The target was a nucleotidyltransferase domain-containing protein from Actinomycetota.

Target sequence: MSTRADASLEQVLAAAGARFAYLFGSRASGQARADSDADIAVMPTRELGLRAQARLAQGLARALAVPDLDLVLLDRATLELRGHIVQTGRLLFSADEPARVAFEVRTRSEYLDFLPTLKALERAYLAQVARHGL

Starting nanobody, numbered sequentially along the chain: QVQLQESGGGLVQPGGSLRLSCAASGRTGGIYAMSWFRQAPGKEREFVAVANWEIGGTFYADSVQGRFTVSRDDAKNTVYLQMNSLKPEDTAVYYCAIYELDASLDYYEYWGQGTQVTVSS

Folding the sequences together gives this model.
Amino acid sequence: MSTRADASLEQVLAAAGARFAYLFGSRASGQARADSDADIAVMPTRELGLRAQARLAQGLARALAVPDLDLVLLDRATLELRGHIVQTGRLLFSADEPARVAFEVRTRSEYLDFLPTLKALERAYLAQVARHGL
Amino acid sequence: QVQLQESGGGLVQPGGSLRLSCAASGRTGGIYAMSWFRQAPGKEREFVAVANWEIGGTFYADSVQGRFTVSRDDAKNTVYLQMNSLKPEDTAVYYCAIYELDASLDYYEYWGQGTQVTVSS
């Protein structure tokens, strides 16, 4: 049974128009320290403006009783970040489960297909940094 | 500026029903989402219900699930809370909050002044 904190999460996410949301990062893996930030990824039904994003982050931080919260909007996240969240995160909320499942399937397929390319680009960047003495 | 007025509160016997209304007036861009909260004497304000009609659903606190229903009448710029099978524990001041989107896809929160619901024999 959800606590009052869980019900507050539903209110905050539904009011903001979230289709679904994930917890990710150290808290999702069970490696969080007591002072760790919370990492929350949200898929909104429509693009959110800056004030709406700030309000959502504040509401989530209060509902989770954490001092800081890192908010990721999945409609703007890179493929690499989306892939990471799908692979290692935990589902917190879903108001549109078919859309959530479709998102996970698509993201996992695209991420795994693109991963060798991402690693090649990362390696080239690091080699360029090493050559220029950063 | 949006103004909200709750109404429909009152005294009702256990097992009874009430319908609360939350009428919005002033300049509105359209109601994006709405919430109902309640506050009993000496307690913190608690969540009751939230609706966002763009995502196609409503969510209720466990204590009211199956007994309370949210709805709206767009023609009247009014949202409702239908409360059935009322219990003494439902006694509180009920507050409406609405959320309105602007052109920048930011939303603003507006609160009503509350309406008293008392459930007693």
């Amino acid at each position: 049974m959800s606590t009052r904190a869980d019900a507050s999460l539903e209110q905050v996410l539904a009011a903001a128009g979230a289709r679904f949301a994930y917890l990710f990062g150290s808290r999702a893996s069970g490696q969080a320290r007591a002072d760790s930030d919370a990492d929350i990824a949200v898929m909104p039904t429509r693009e959110l403006g800056l004030r709406a994003q700030a309000r959502l982050a504040q509401g989530l931080a209060r509902a989770l009783a954490v001092p800081d919260l890192d908010l990721v909007l999945l409609d703007r996240a890179t493929l690499e970040l989306r892939g990471h969240i799908v692979q290692t995160g935990r589902l917190l909320f879903s108001a549109d489960e078919p859309a959530r499942v479709a998102f996970e399937v698509r993201t996992r397929s695209e991420y795994l297909d693109f991963l060798p390319t991402l690693k090649a680009l990362e390696r080239a960047y690091l080699a360029q940094v090493a050559r220029h003495g950063l | 500026q949006v103004q909200l007025q709750e109404s429909g509160g009152g005294l009702v016997q256990p097992g009874g029903s009430l319908r609360l209304s939350c009428a919005a007036s002033g300049r509105t861009g359209g109601i994006y989402a709405m919430s109902w909260f309640r506050q009993a004497p000496g307690k913190e304000r608690e969540f009751v219900a939230v609706a966002n009609w763009e995502i196609g659903g409503t969510f209720y606190a466990d204590s009211v699930q199956g007994r309370f229903t949210v709805s709206r009448d767009d023609a009247k710029n009014t949202v409702y809370l239908q409360m059935n099978s009322l219990k003494p524990e439902d006694t509180a001041v009920y507050y409406c909050a609405i959320y309105e989107l602007d052109a920048s896809l930011d939303y603003y929160e507006y609160w009503g002044q509350g309406t008293q619901v008392t459930v007693s024999s």

All structures and binding effects described here were computed, and experiments would be needed to confirm them.

## Mutant 1: positions 32, 54 and 99

Changing Tyr32 to Glu in CDR1, Glu54 to Asn in CDR2 and Tyr99 to Leu in CDR3 was computed to be strongly unfavorable relative to the starting nanobody. Tyr32 had hydrogen-bonded to the backbone of target Ala16, Glu54 had formed a salt bridge with target Arg46, and Tyr99 had hydrogen-bonded to target Gln11. The mutant could not be placed reliably on the target. Asn lacks the charge for a salt bridge and Leu has no hydrogen-bonding side chain, but the individual effects were not separated.

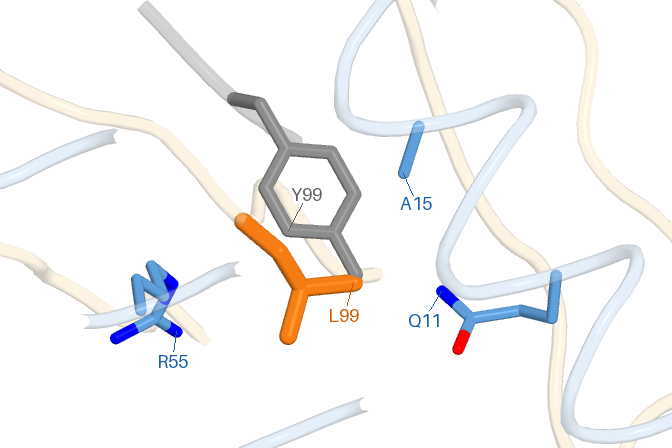
Tyr99 to Leu is overlaid on the earlier pose near target Gln11, Ala15 and Arg55, with the old side chain gray, the new one orange and target residues blue. These views use one predicted model apiece and draw its polar contacts as dashes; the text follows the consensus of the predictions, so the two can differ.

## Mutant 2: position 101

With Leu101 to Tyr in CDR3, the nanobody ranked far lower than the starting design, which remained the running best. Leu101 had rested against target Arg46, whereas the mutant had no dependable binding mode. The larger ring may have been hard to accommodate in this version of the loop, although no modelled contacts established that.

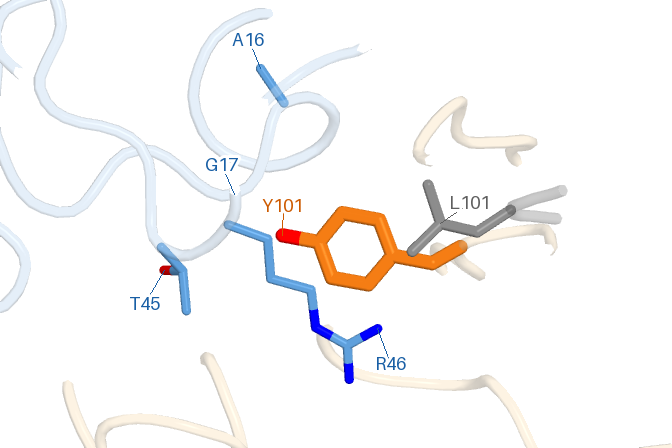
Leu101 to Tyr is shown with target Ala16, Gly17, Thr45 and Arg46.

## Mutant 3: positions 55, 59, 99 and 106

Ile55 to Arg and Phe59 to Ala in CDR2, combined with Tyr99 to Trp and Asp106 to Gly in CDR3, were strongly disfavored by the calculation. Ile55 and Phe59 had covered a largely nonpolar patch around target Ala14 and Ala95, and Asp106 had hydrogen-bonded to the backbone of target Leu50, Arg51 and Ala52. No credible complex emerged. Reduced nonpolar packing, loss of the Asp106 carboxylate and replacement of the Tyr99 phenol could each have contributed.

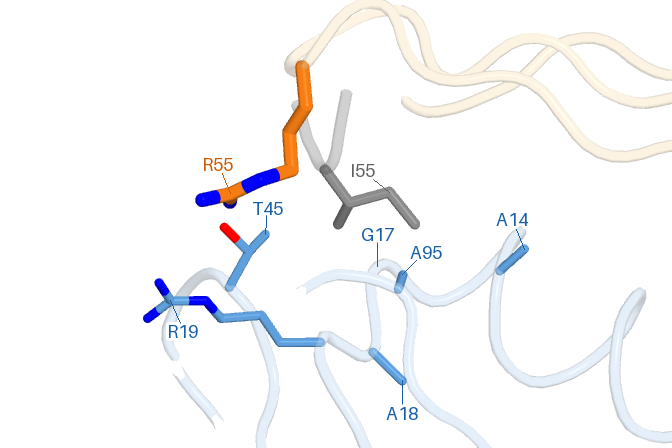
Ile55 to Arg is overlaid on the earlier pose near target Ala14, Gly17, Arg19, Thr45 and Ala95.

## Mutant 4: positions 54, 101, 105 and 108

A mutant carrying Glu54 to Asp, Leu101 to Tyr, Leu105 to Gly and Tyr108 to Asp was predicted to bind more tightly and became the running best. Asp54 kept the salt bridge to target Arg46, and Tyr101 packed against that arginine as Leu had. Gly105 gave up contact with target Glu47 but retained the backbone hydrogen bond to target Gly49. Asp108 replaced ring packing on target Arg51 with a salt bridge, and binder Asp102 and Asp106 also paired with Arg51.

The added charge pairing may have helped, though no substitution could be credited alone. Since Tyr101 had been disfavored by itself, its effect evidently depended on the accompanying changes.

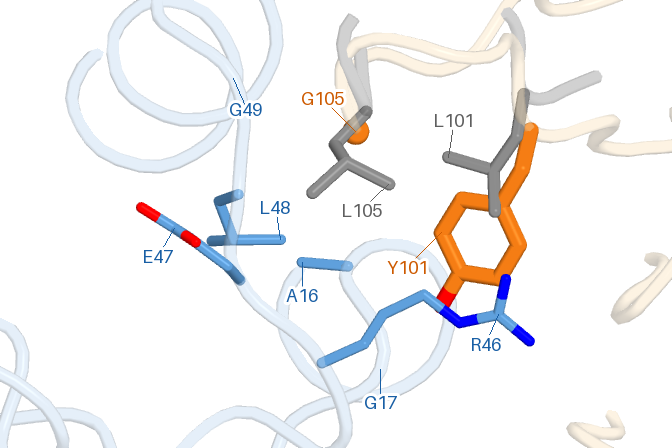
Leu105 to Gly and Leu101 to Tyr are shown with target Ala16, Gly17 and Arg46 through Gly49.

## Mutant 5: position 57

Gly57 to Ser in CDR2 ranked higher than the running best and was carried forward. Glycine had made no consistent contact, while serine reached target Ala95. Binder Phe59 lost its contact with target Ala14, but placing a side chain at a previously unused position apparently outweighed that loss.

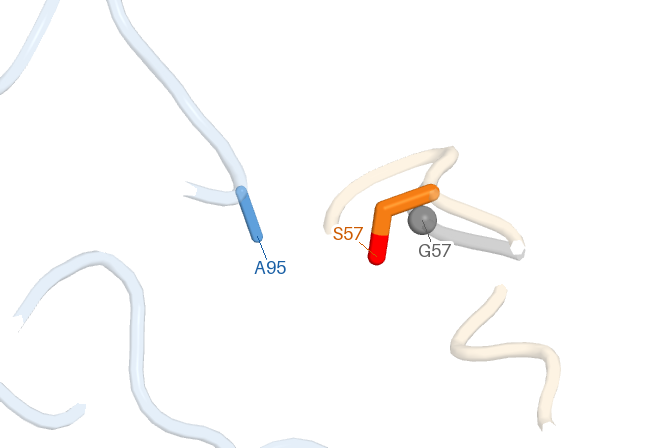
Gly57 to Ser is shown beside target Ala95.

## Mutant 6: position 30

The substitution Gly30 to Ser in CDR1 was computed to be unfavorable and was not kept. Neither residue touched the target consistently, yet binder Ser57 lost its contact with target Ala95. An indirect effect on loop shape was possible, but the contacts offered no direct explanation.

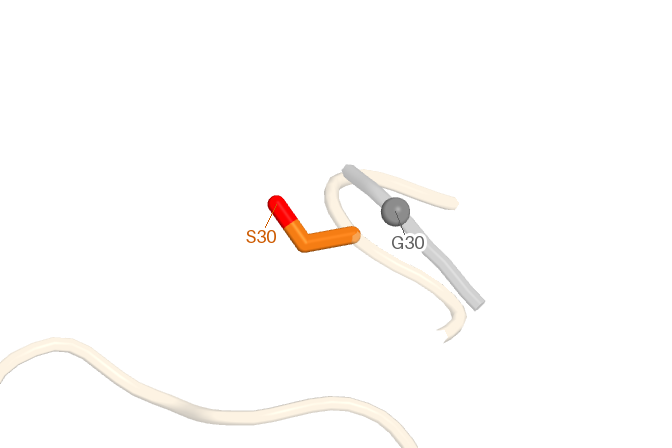
Gly30 to Ser is shown, with no target residue close enough to be drawn.

## Mutant 7: positions 32, 103 and 104

Tyr32 to Asn in CDR1, with Ala103 to Ser and Ser104 to Asp in CDR3, was favored by the calculation and gave a new running best. Asn32 lost the hydrogen bond that Tyr32 had by then formed to the backbone of target Ala15. Position 103 stayed clear of the target, and position 104 still only grazed target Gly49.

The gains lay elsewhere: binder Tyr101 hydrogen-bonded to the backbone of target Ala15 and Gly17, and binder Ser35 regained a hydrogen bond to target Gln11. These may have offset the loss of the bonds from binder Asp108 to target Arg51 and from binder Asp106 to target Leu50. The smaller residue at 32 perhaps made room for Tyr101, but it was not tested alone.

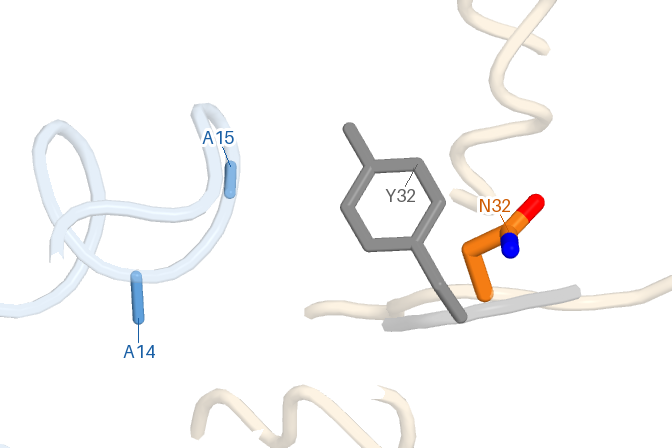
Tyr32 to Asn is shown near target Ala14 and Ala15.

## Mutant 8: position 99

After Tyr99 to Phe, the nanobody was predicted to bind much more weakly than the running best. Tyr99 had packed against target Ala15 and hydrogen-bonded to target Gln11. Phe retained the ring and lacked only the hydroxyl, yet the calculation found no well-defined complex. This suggested that the hydrogen bond was a key anchor, consistent with the earlier mutants containing Leu or Trp here.

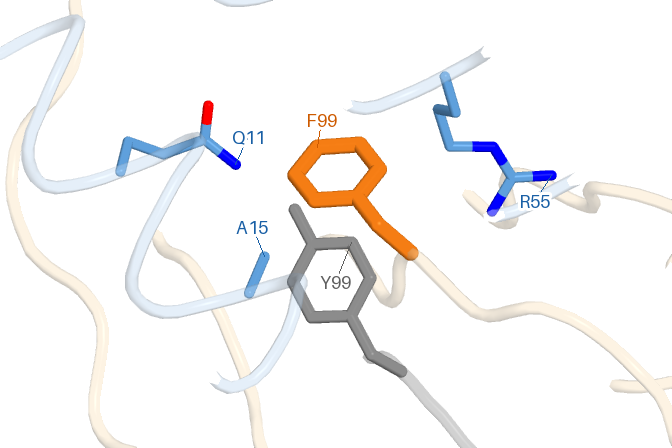
Tyr99 to Phe is overlaid on the earlier pose near target Gln11, Ala15 and Arg55.

## Mutant 9: positions 34 and 57

Pairing Met34 to Ser in CDR1 with Ser57 to Tyr was computed to be favorable, and both substitutions entered the running best. Position 34 had no lasting target contact before or after. Ser57 had reached only target Ala95, whereas Tyr57 spread across target Ala14, Phe93 and Ala95, taking over some surface from binder Ile55 and Phe59. Binder Asn52 and Tyr101 also gained packing on target Ala14 and Ala16, respectively. A broad ring plausibly suited this nonpolar patch, although a contribution from Ser34 could not be excluded.

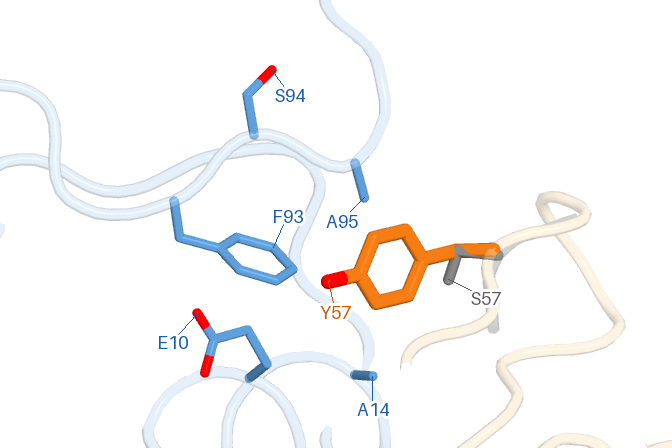
Ser57 to Tyr is shown with target Glu10, Ala14, Phe93, Ser94 and Ala95.

## Mutant 10: positions 35, 59, 101 and 105

Ser35 to Lys, Phe59 to Tyr, Tyr101 to Asp and Gly105 to Tyr together ranked far lower than the running best. Lys35 touched target Gln11 without the hydrogen bond of serine, and binder Tyr99 also lost its bond to that glutamine. Asp101 formed a salt bridge with target Arg46 but gave up the backbone bonds to target Ala15 and Gly17. Tyr105 lost a backbone-mediated bond to target Arg46, while Tyr59 added contact with target Ala7. The new contacts apparently could not replace the lost hydrogen bonds.

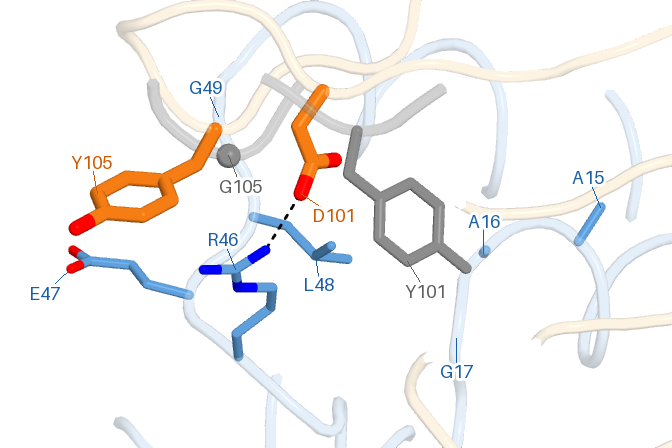
Gly105 to Tyr and Tyr101 to Asp are shown with target Ala15 through Gly17 and Arg46 through Gly49.

## Mutant 11: position 106

Asp106 to Thr was disfavored by the calculation. In the running best, Asp106 hydrogen-bonded to the backbone of target Leu50, Arg51 and Ala52, whereas Thr106 merely lay against Arg51 and Ala52. These target residues begin a helix, where exposed backbone NH groups suit a carboxylate. Threonine, neutral and branched, probably could not cap the helix in the same way.

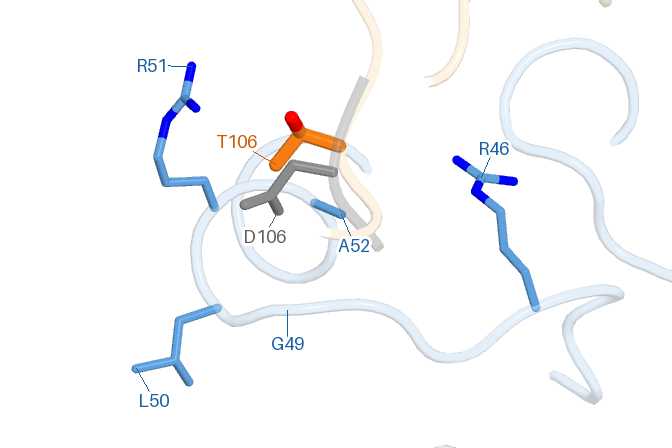
Asp106 to Thr is shown with target Arg46 and Gly49 through Ala52.

## Mutant 12: positions 50, 99, 105 and 106

Combining Val50 to Ser in CDR2 with Tyr99 to Phe, Gly105 to Asp and Asp106 to Tyr was computed to be strongly unfavorable. Val50 had packed against target Gln11 and Ala14, and the Gly105 backbone had bonded to target Arg46 and Gly49. The mutant's position on the target was unresolved. It lacked both the Tyr99 hydroxyl and the Asp106 carboxylate, each costly to lose alone, so little could be inferred about Ser50 or Asp105.

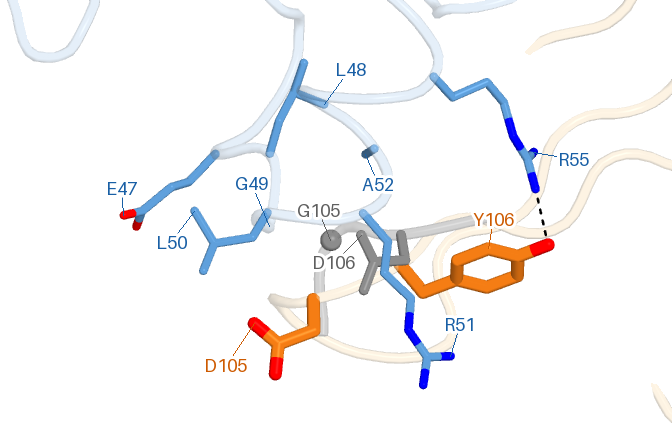
Asp106 to Tyr and Gly105 to Asp are shown with target Glu47 through Ala52 and Arg55.

## Mutant 13: positions 50, 59, 107 and 109

With Val50 to Asn, Phe59 to Lys, and the CDR3 substitutions Tyr107 to Gln and Glu109 to Gln, the nanobody was predicted to bind much more weakly. Asn50 lost contact with target Ala14. Gln107 gained a hydrogen bond to the backbone of target Ala15 but lost the ring's packing on target Ala16, Ala52 and Arg55. Lys59 formed a salt bridge with target Glu10, and Gln109 lay closer against target Arg55. Binder Tyr101 lost its contacts with target Ala15 and Ala16. Overall, polar gains seemed a poor exchange for packing on this alanine-rich surface.

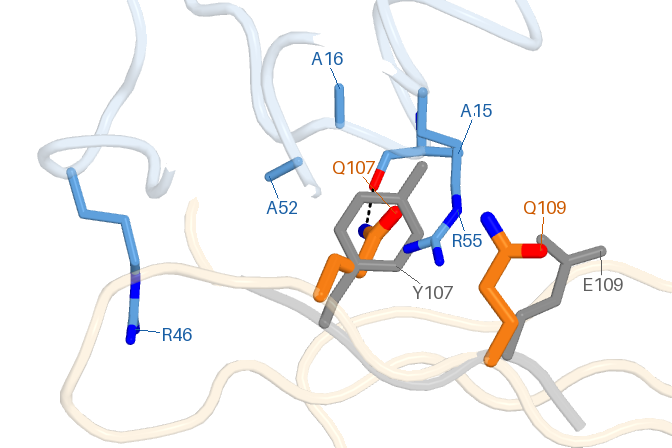
Tyr107 to Gln and Glu109 to Gln are shown with target Ala15, Ala16, Arg46, Ala52 and Arg55.

## Mutant 14: positions 52, 105 and 107

The calculation strongly disfavored the combination of Asn52 to Tyr in CDR2, Gly105 to Leu and Tyr107 to Leu. Asn52 had hydrogen-bonded to the backbone of target Ala14. The mutant adopted a different pose, with Tyr52 against target Val105 and Arg108, Leu107 against target Val105 and Arg106, and binder Leu105 out of contact. Leu105 had been compatible with the original site in the starting design, which cast more suspicion on the other substitutions without isolating either.

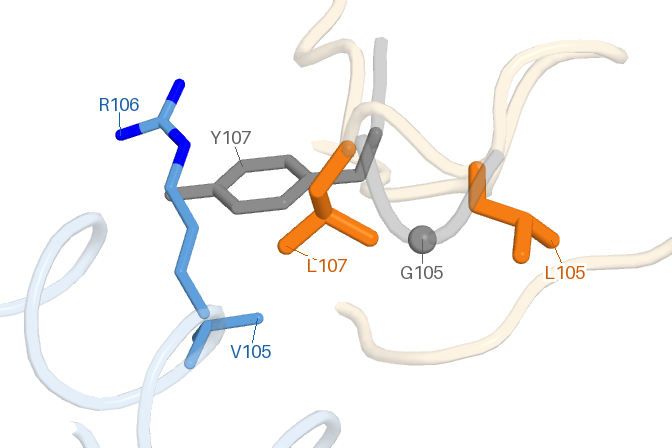
Tyr107 to Leu and Gly105 to Leu are shown near target Val105 and Arg106, with the earlier binder overlaid on the mutant's pose.

## Mutant 15: positions 35, 55, 57 and 106

Ser35 to Asn, Ile55 to Thr, Tyr57 to Ile and Asp106 to Tyr jointly ranked far lower than the running best. The original residues had engaged target Gln11, Thr45, the patch around Phe93 and the helix starting at Leu50, respectively. No trustworthy pose was obtained. Loss of the Asp106 cap probably contributed, but the other effects could not be distinguished.

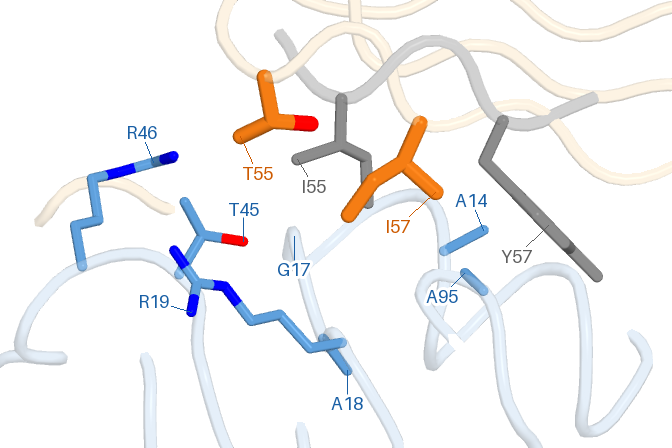
Tyr57 to Ile and Ile55 to Thr are shown with target Ala14, Gly17, Arg19, Thr45, Arg46 and Ala95.

## Overall result

Mutant 9 was the best design, ranking far higher than the start with a confidently modelled interface. It carried Tyr32 to Asn, Met34 to Ser, Glu54 to Asp, Gly57 to Tyr, Leu101 to Tyr, Ala103 to Ser, Ser104 to Asp, Leu105 to Gly and Tyr108 to Asp.

Final sequence: QVQLQESGGGLVQPGGSLRLSCAASGRTGGINASSWFRQAPGKEREFVAVANWDIGYTFYADSVQGRFTVSRDDAKNTVYLQMNSLKPEDTAVYYCAIYEYDSDGDYDEYWGQGTQVTVSS

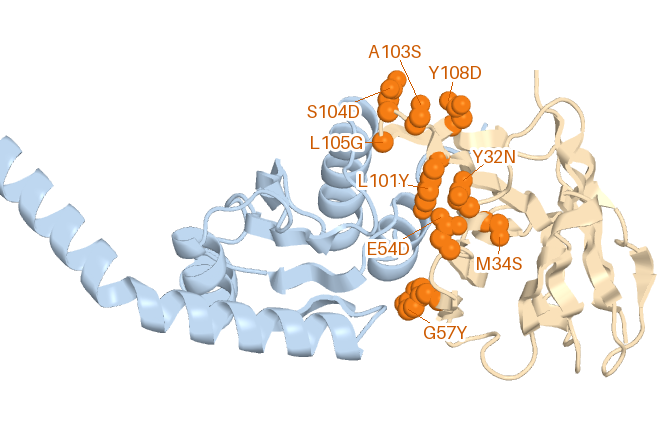
The final complex is shown with the target pale blue, the binder pale orange and side chains that differ from the start as orange spheres.

The predictions favored precise hydrogen bonds surrounded by nonpolar packing. Single substitutions gave the clearest support to binder Tyr99, whose hydroxyl engaged target Gln11, and binder Asp106, whose carboxylate capped the helix at target Leu50 to Ala52. Binder Ser35 also bonded to target Gln11, with Val50 and framework Phe37 and Phe47 packed around it.

Evidence from combined substitutions favored aromatic rings at binder position 57, over target Ala14, Phe93 and Ala95, and at 107, against target Ala16, Ala52 and Arg55. Binder Asn52 and Gly105 supplied hydrogen bonds to the target backbone, as did Tyr101, which was favored only alongside other changes. The calculations argued against removing the Tyr99 hydroxyl or the Asp106 carboxylate, against serine at binder position 30, and against trading established hydrogen bonds or alanine packing for new salt bridges.